# Exploring a minibinder for a Streptomyces anti-sigma factor antagonist

Target, a Streptomyces anti-sigma factor antagonist: MTKLPPSEFTLRVLAGPTELTVRLAGELDYDTSDDLIETVLEQLAAHSELLDVRLDFTDLTWIDSTGLSVLLMIHRRTSAAGVRLHLDHRPDVLERMLRITNVLDHLTAPVACCAAPAFESDDGDGSEAEVDGATGAGAT

Starting binder, the first template: SAYRPLQRILMILMAGPPTKREVRALQRYLREFRREIDKLPPGDARYAHELLYPNLSALIARIARALN

Predicted starting complex, target first:
């Protein structure tokens, strides 16, 4: 199978004992987003001991909505694996996108339990705390 | 792709305060975005349904009120 790789987009993987860093260069868009998520998922599968994944955007020049959706999909996988996601060195276009969509805190939060939403009280749905439906996203 | 309506929303909002005409376009793109994410596999679309769509819907509604 012969494909020409995108010449403008590169990923550099630096794997430590418990921390994975993936440094992105170029444009994260419809054509390149699969390369990023496949790389992260392969590393998560190969290293069950990871505690942190850092995406380093130092050389990122552009991101679009497909790139944003892939960051959210990556977070779903790292959260399910008990791994905290970090978004390092965010350029202005990414900062503005994260602010407008209000997802930065979600993407970079400490690892949460993946249990049923908001039921940290005794029985599964009512609670003594007024926050019984509020841990993370609501679910109905 | 499912995220083309999202890109259109972001381009308008990132360019600065939208006009009334642009707010109407945002509302249309938001409906298109909802329709496209409804076609995605449930696990892949969960963040779009539970985070992106509600956040953008609330923001666009707030902008629309402010422009009156």
């Amino acid at each position: 199978m012969t494909k020409l790789p995108p010449s403008e987009f590169t990923l550099r993987v630096l794997a430590g004992p418990t921390e994975l860093t993936v440094r992105l260069a170029g444009e994260l868009d419809y054509d390149t987003s699969d390369d990023l998520i496949e790389t992260v998922l392969e590393q998560l599968a190969a290293h069950s001991e990871l505690l942190d994944v850092r995406l380093d955007f130092t050389d990122l020049t552009w991101i679009d909505s497909t790139g944003l959706s892939v960051l959210l999909m990556i977070h779903r996988r790292t959260s399910a694996a008990g791994v905290r996601l970090h978004l390092d060195h965010r350029p202005d276009v990414l900062e503005r996108m994260l602010r407008i969509t209000n997802v930065l805190d979600h993407l970079t939060a400490p690892v949460a339990c993946c249990a049923a939403p908001a039921f940290e009280s005794d029985d599964g749905d009512g609670s003594e705390a007024e926050v019984d439906g509020a841990t993370g996203a609501g679910a109905t | 792709s499912a995220y083309r309506p999202l890109q259109r929303i972001l381009m308008i909002l990132m360019a600065g305060p939208p006009t009334k005409r642009e707010v109407r376009a945002l509302q249309r793109y938001l409906r298109e975005f909802r329709r496209e994410i409804d076609k995605l596999p449930p696990g892949d679309a969960r963040y779009a349904h539970e985070l992106l769509y509600p956040n953008l819907s609330a923001l666009i509604a707030r902008i629309a009120r402010a422009l009156n």

Nothing here is measured: all structures and outcomes are computed predictions.

## Trial 1: L10→G and L13→G

In the binder's first helix, L10 rests against target S65 and M97, and L13 against target I100. Do L10→G and L13→G strengthen binding?

Prediction: No, binding gets far weaker. No reliable complex emerges. Glycine probably removes hydrophobic contact and loosens the helix.

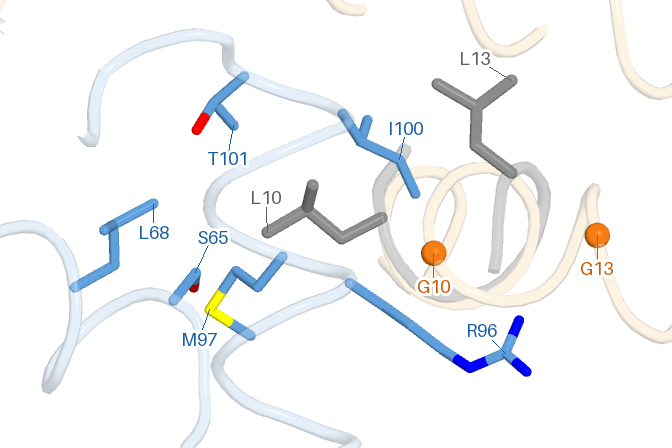
L10→G and L13→G overlaid on the template near target S65, M97 and I100, with old side chains gray, new ones orange and target residues blue. Each close-up shows one of several predicted models, with close polar atoms joined by dashes; some don't hold up in repeat predictions, and the text doesn't count them.

## Trial 2: Y3→N and L51→I

Binder Y3 touches target S65 and S69, while L51, in the third helix, meets target V103 and H106. True or false: Y3→N with L51→I would outperform the template.

Prediction: False, it would fall far short. I51 keeps both partners and binder L59 reaches target I100, but N3 retains only its backbone hydrogen bond to target S65. Losing the aromatic ring may contribute.

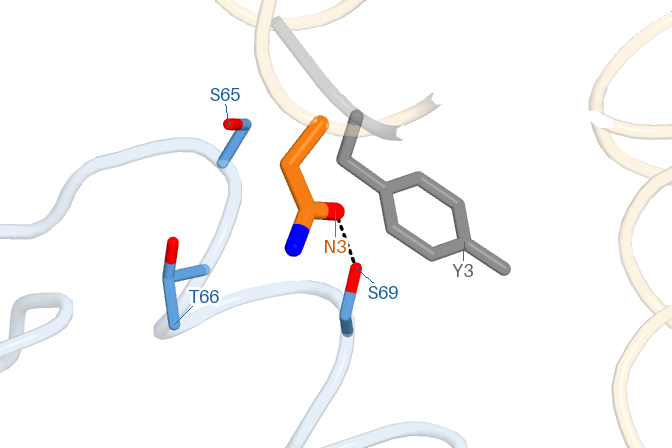
Y3→N near target S65, T66 and S69, with the template overlaid on the variant.

## Trial 3: M14→L and R46→E

Binder M14 lies against target V93, M97 and I100, and R46 sits near the target's similarly charged R76. Are M14→L and R46→E likely to make the binder stickier?

Prediction: No, likely much less sticky. L14 trades target V93 for R96. E46 forms a salt bridge with target R76, which loses its hydrogen bond to binder G43. The losses may outweigh the improved charge pairing.

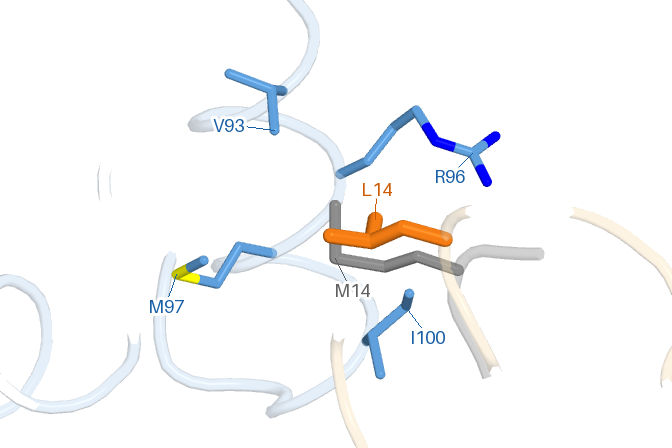
M14→L beside target V93, R96, M97 and I100.

## Trial 4: R46→Y and N55→L

In the binder's third helix, R46 neighbors target R76, and N55 hydrogen-bonds to the target backbone at T101 and N102. Which binds more tightly, the template or the variant with R46→Y and N55→L?

Prediction: The template, by far. The variant's placement is uncertain. Leucine's side chain cannot make asparagine's hydrogen bonds, a plausible cost.

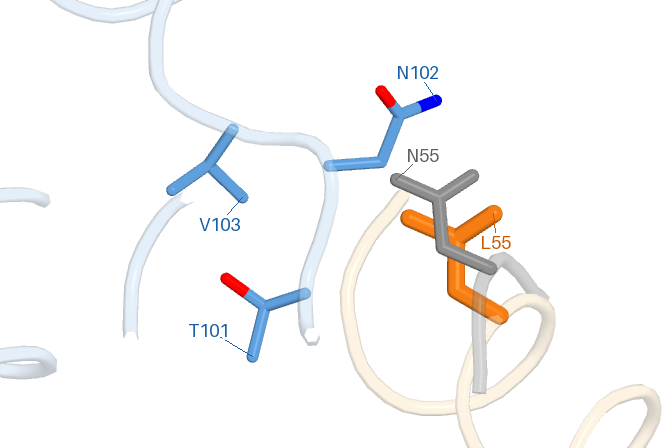
N55→L beside target T101, N102 and V103.

## Trial 5: M14→V and N55→D

Binder M14 covers the target's hydrophobic V93, M97 and I100, while N55 bonds to the target backbone. Do M14→V and N55→D strengthen binding?

Prediction: No, binding weakens sharply. The binder finds no convincing position. Valine may be too short, and aspartate lacks the amide that can donate hydrogen bonds to backbone carbonyls.

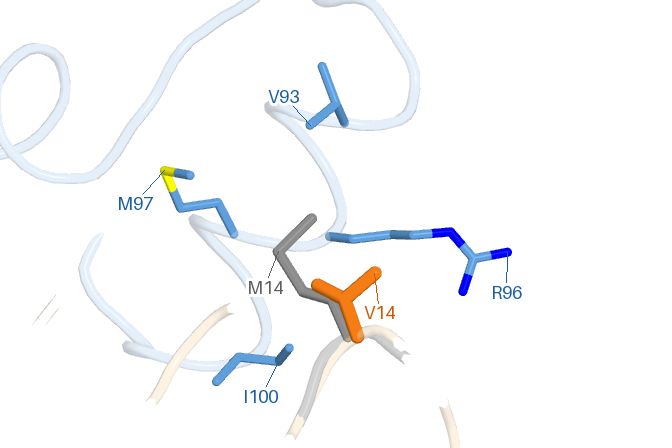
M14→V overlaid on the template near target V93, M97 and I100.

## Trial 6: L6→Y and R46→D

Binder L6, in the first helix, touches target S65, and R46 lies near target R76. True or false: L6→Y with R46→D would outperform the template.

Prediction: False, it would do far worse. With no dependable structure, the cause is unclear. Tyrosine may crowd the interface, or aspartate may destabilize the third helix.

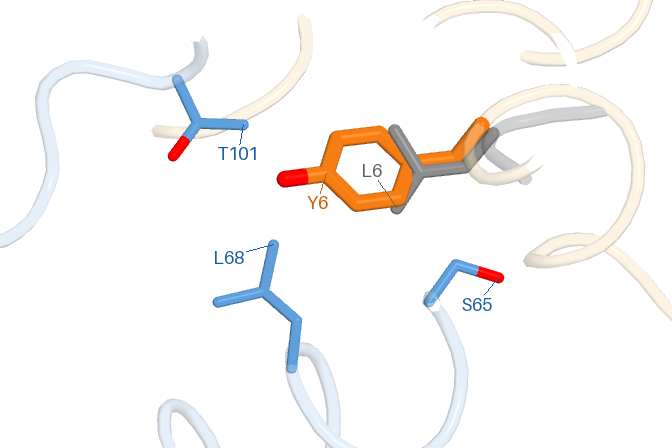
L6→Y overlaid on the template near target S65, L68 and T101.

## Trial 7: Y47→I and L51→V

Binder Y47 leans on target L72, R76 and H106, hydrogen-bonding to H75 and the R76 backbone. Binder L51 meets target V103 and H106. Are Y47→I and L51→V likely to make the binder stickier?

Prediction: No, likely far less sticky. I47 touches target L72, M73 and R76 without hydrogen bonds, and V51 keeps only target V103. Both lose target H106, which may outweigh gains elsewhere.

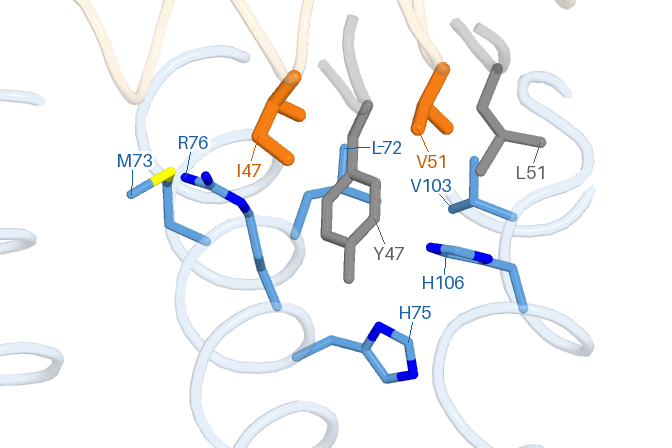
Y47→I and L51→V among target L72, H75, R76, V103 and H106.

## Trial 8: S1→K and G43→E

Binder S1 grazes target T66, and the backbone of binder loop residue G43 hydrogen-bonds to target R76. Compare S1→K plus G43→E with the template: which binds more tightly?

Prediction: The template does, by a wide margin. The variant has no trustworthy docked arrangement. The loop may need backbone angles that favor glycine.

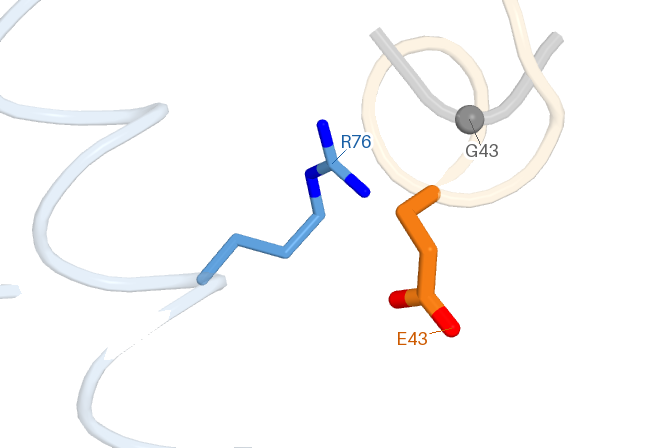
G43→E beside target R76.

## Trial 9: L10→D and G43→K

Binder L10 contacts target S65 and M97, while G43 bonds to target R76. Do L10→D and G43→K strengthen binding?

Prediction: No, binding gets much weaker. The interface is unresolved. Burying a charge beside methionine is probably costly, and the loop again loses its glycine.

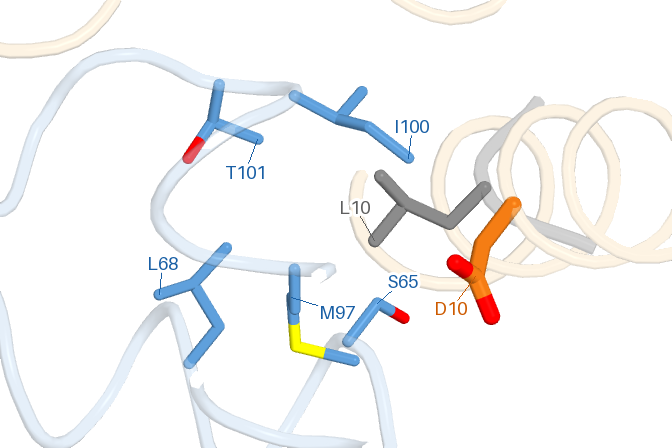
L10→D overlaid on the template near target S65, L68 and M97.

## Trial 10: Q7→R and Y47→H

Binder Q7, in the first helix, touches target D64 and S65 and bonds to the S65 backbone. Binder Y47 engages target L72, H75, R76 and H106. True or false: Q7→R with Y47→H would outperform the template.

Prediction: True, it would far outperform it, and it becomes the template. R7 only brushes target S65, and H47 keeps just target R76. However, binder D44 now meets target M73 and forms a salt bridge with R76. That may offset several lost contacts, though neither replacement can be credited alone.

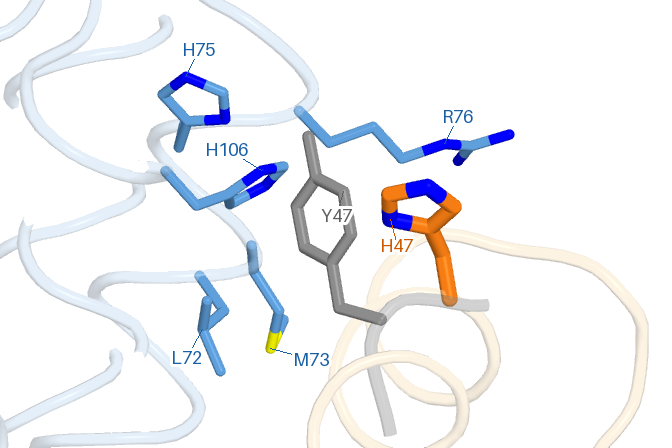
Y47→H among target L72, M73, H75, R76 and H106.

## Trial 11: M14→Q and A48→K

Binder M14 covers target V93, M97 and I100, and its backbone bonds to R96. Binder A48, in the third helix, touches target L72. Are M14→Q and A48→K likely to make the binder stickier?

Prediction: No, likely much less sticky. No credible complex appears. Both replacements put polar groups against hydrophobic surface, a probable mismatch.

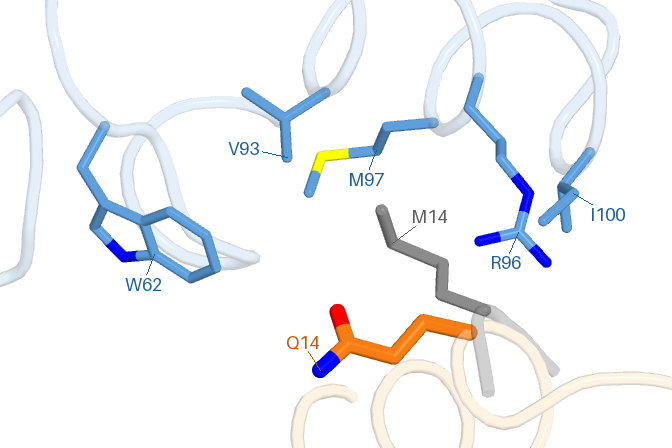
M14→Q overlaid on the template near target V93, R96, M97 and I100.

## Trial 12: R7→Q and L40→E

Binder R7 skims target S65, while binder loop residue L40 has no lasting target contact. Which binds more tightly, the template or the variant with R7→Q and L40→E?

Prediction: The variant, which becomes the template. Q7 regains target D64 and its bond to the S65 backbone. Binder Y3 again bonds to target S65, although binder H49 stops resting against target S69. E40 has no consistent target partner, so the restored glutamine is the likelier, but unproven, cause.

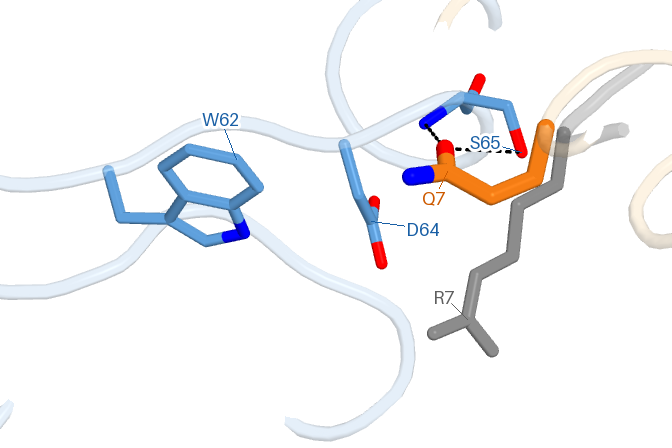
R7→Q beside target W62, D64 and S65.

## Trial 13: L51→V and L52→P

Binder L51 touches target H106, and L52 nestles among target L68, L72 and T101. Do L51→V and L52→P strengthen binding?

Prediction: No, binding drops steeply. The binder cannot be placed reliably. Proline probably disrupts the third helix, and valine has less reach than leucine.

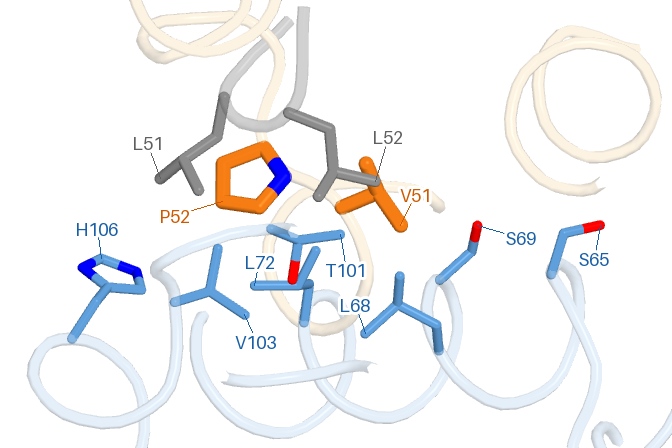
L51→V and L52→P overlaid on the template near target L68, L72, T101 and H106.

## Trial 14: L13→W and L56→Y

Binder L13 meets target I100, while L56, in the third helix, just reaches target T101. True or false: L13→W with L56→Y would outperform the template.

Prediction: False, it would underperform greatly. Each ring rests on its leucine's former partner, while binder Q7 loses target D64. The added bulk may shift the binder, but the contacts hardly explain so large a drop.

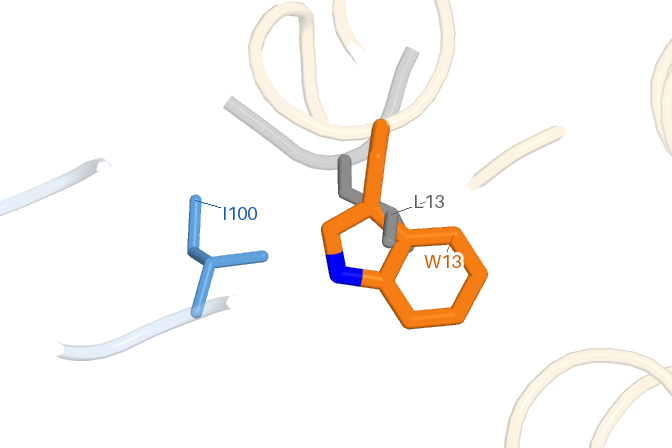
L13→W beside target I100.

## Trial 15: A48→V and L52→W

Binder A48 and L52 share target L72, with L52 also meeting target L68 and T101. Are A48→V and L52→W likely to make the binder stickier?

Prediction: No, likely far less sticky. V48 adds target S69 and M73, and W52 trades target T101 for S69 and V103. Binder L10 loses target M97, suggesting that the larger side chains displace the first helix.

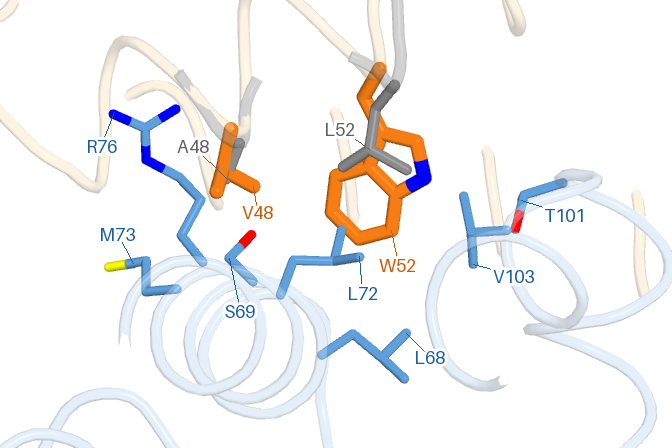
A48→V and L52→W among target L68, S69, L72, M73, T101 and V103.

## Trial 16: L52→Y and L56→S

Binder L52 sits against target L68, L72 and T101, the last also grazed by binder L56. Compare L52→Y plus L56→S with the template: which binds more tightly?

Prediction: The template, by a long way. The variant has no well-defined binding position. Tyrosine may fit the leucine site poorly, and serine may weaken the helix.

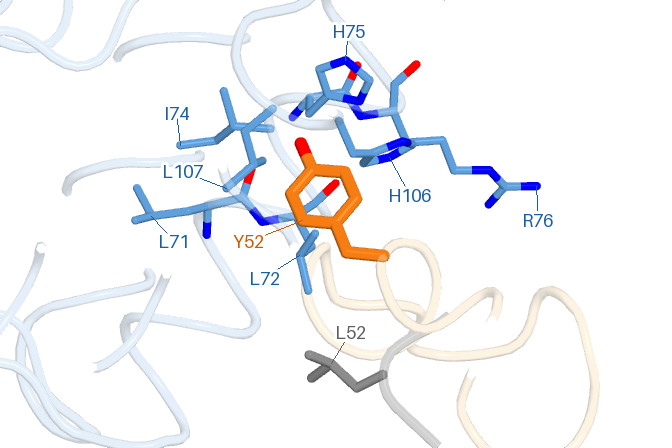
L52→Y overlaid on the template near target L72, H75 and H106.

## The resulting design

The best design comes from trial 12. It carries L40→E and Y47→H and is predicted to bind far better than the starting binder.

Final sequence: SAYRPLQRILMILMAGPPTKREVRALQRYLREFRREIDKEPPGDARHAHELLYPNLSALIARIARALN

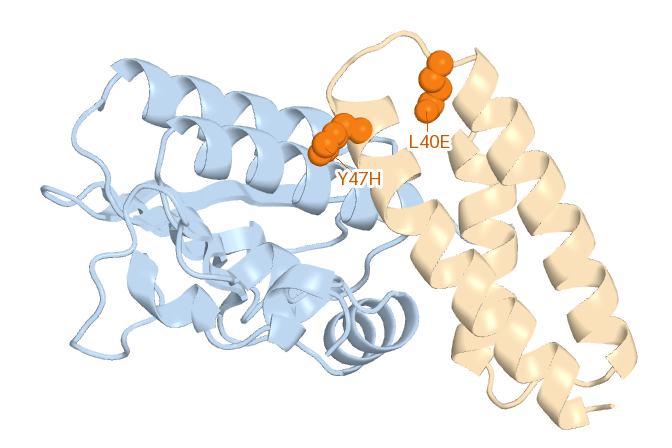
The final complex, with the target pale blue, the binder pale orange, and L40→E and Y47→H as orange spheres.

## What does this target want from a binder?

The predictions favor moderately sized hydrophobic side chains on two binder helices: L10, L13 and M14 against target M97 and I100, and L51 and L52, beside a small A48, against target L68, L72, T101 and H106.

Around these, they favor hydrogen bonds from binder Y3 and Q7 to target S65, from binder N55 to the target T101 backbone, and from binder G43 to target R76. The best model also has histidine at binder position 47 and an acidic D44 pairing with target R76 and R77.

They disfavor glycine or proline in the contacting helices, polar groups at hydrophobic sites, bulky aromatics in place of interface leucines, and loss of binder G43. Because replacements come in pairs, each single-position preference remains an inference.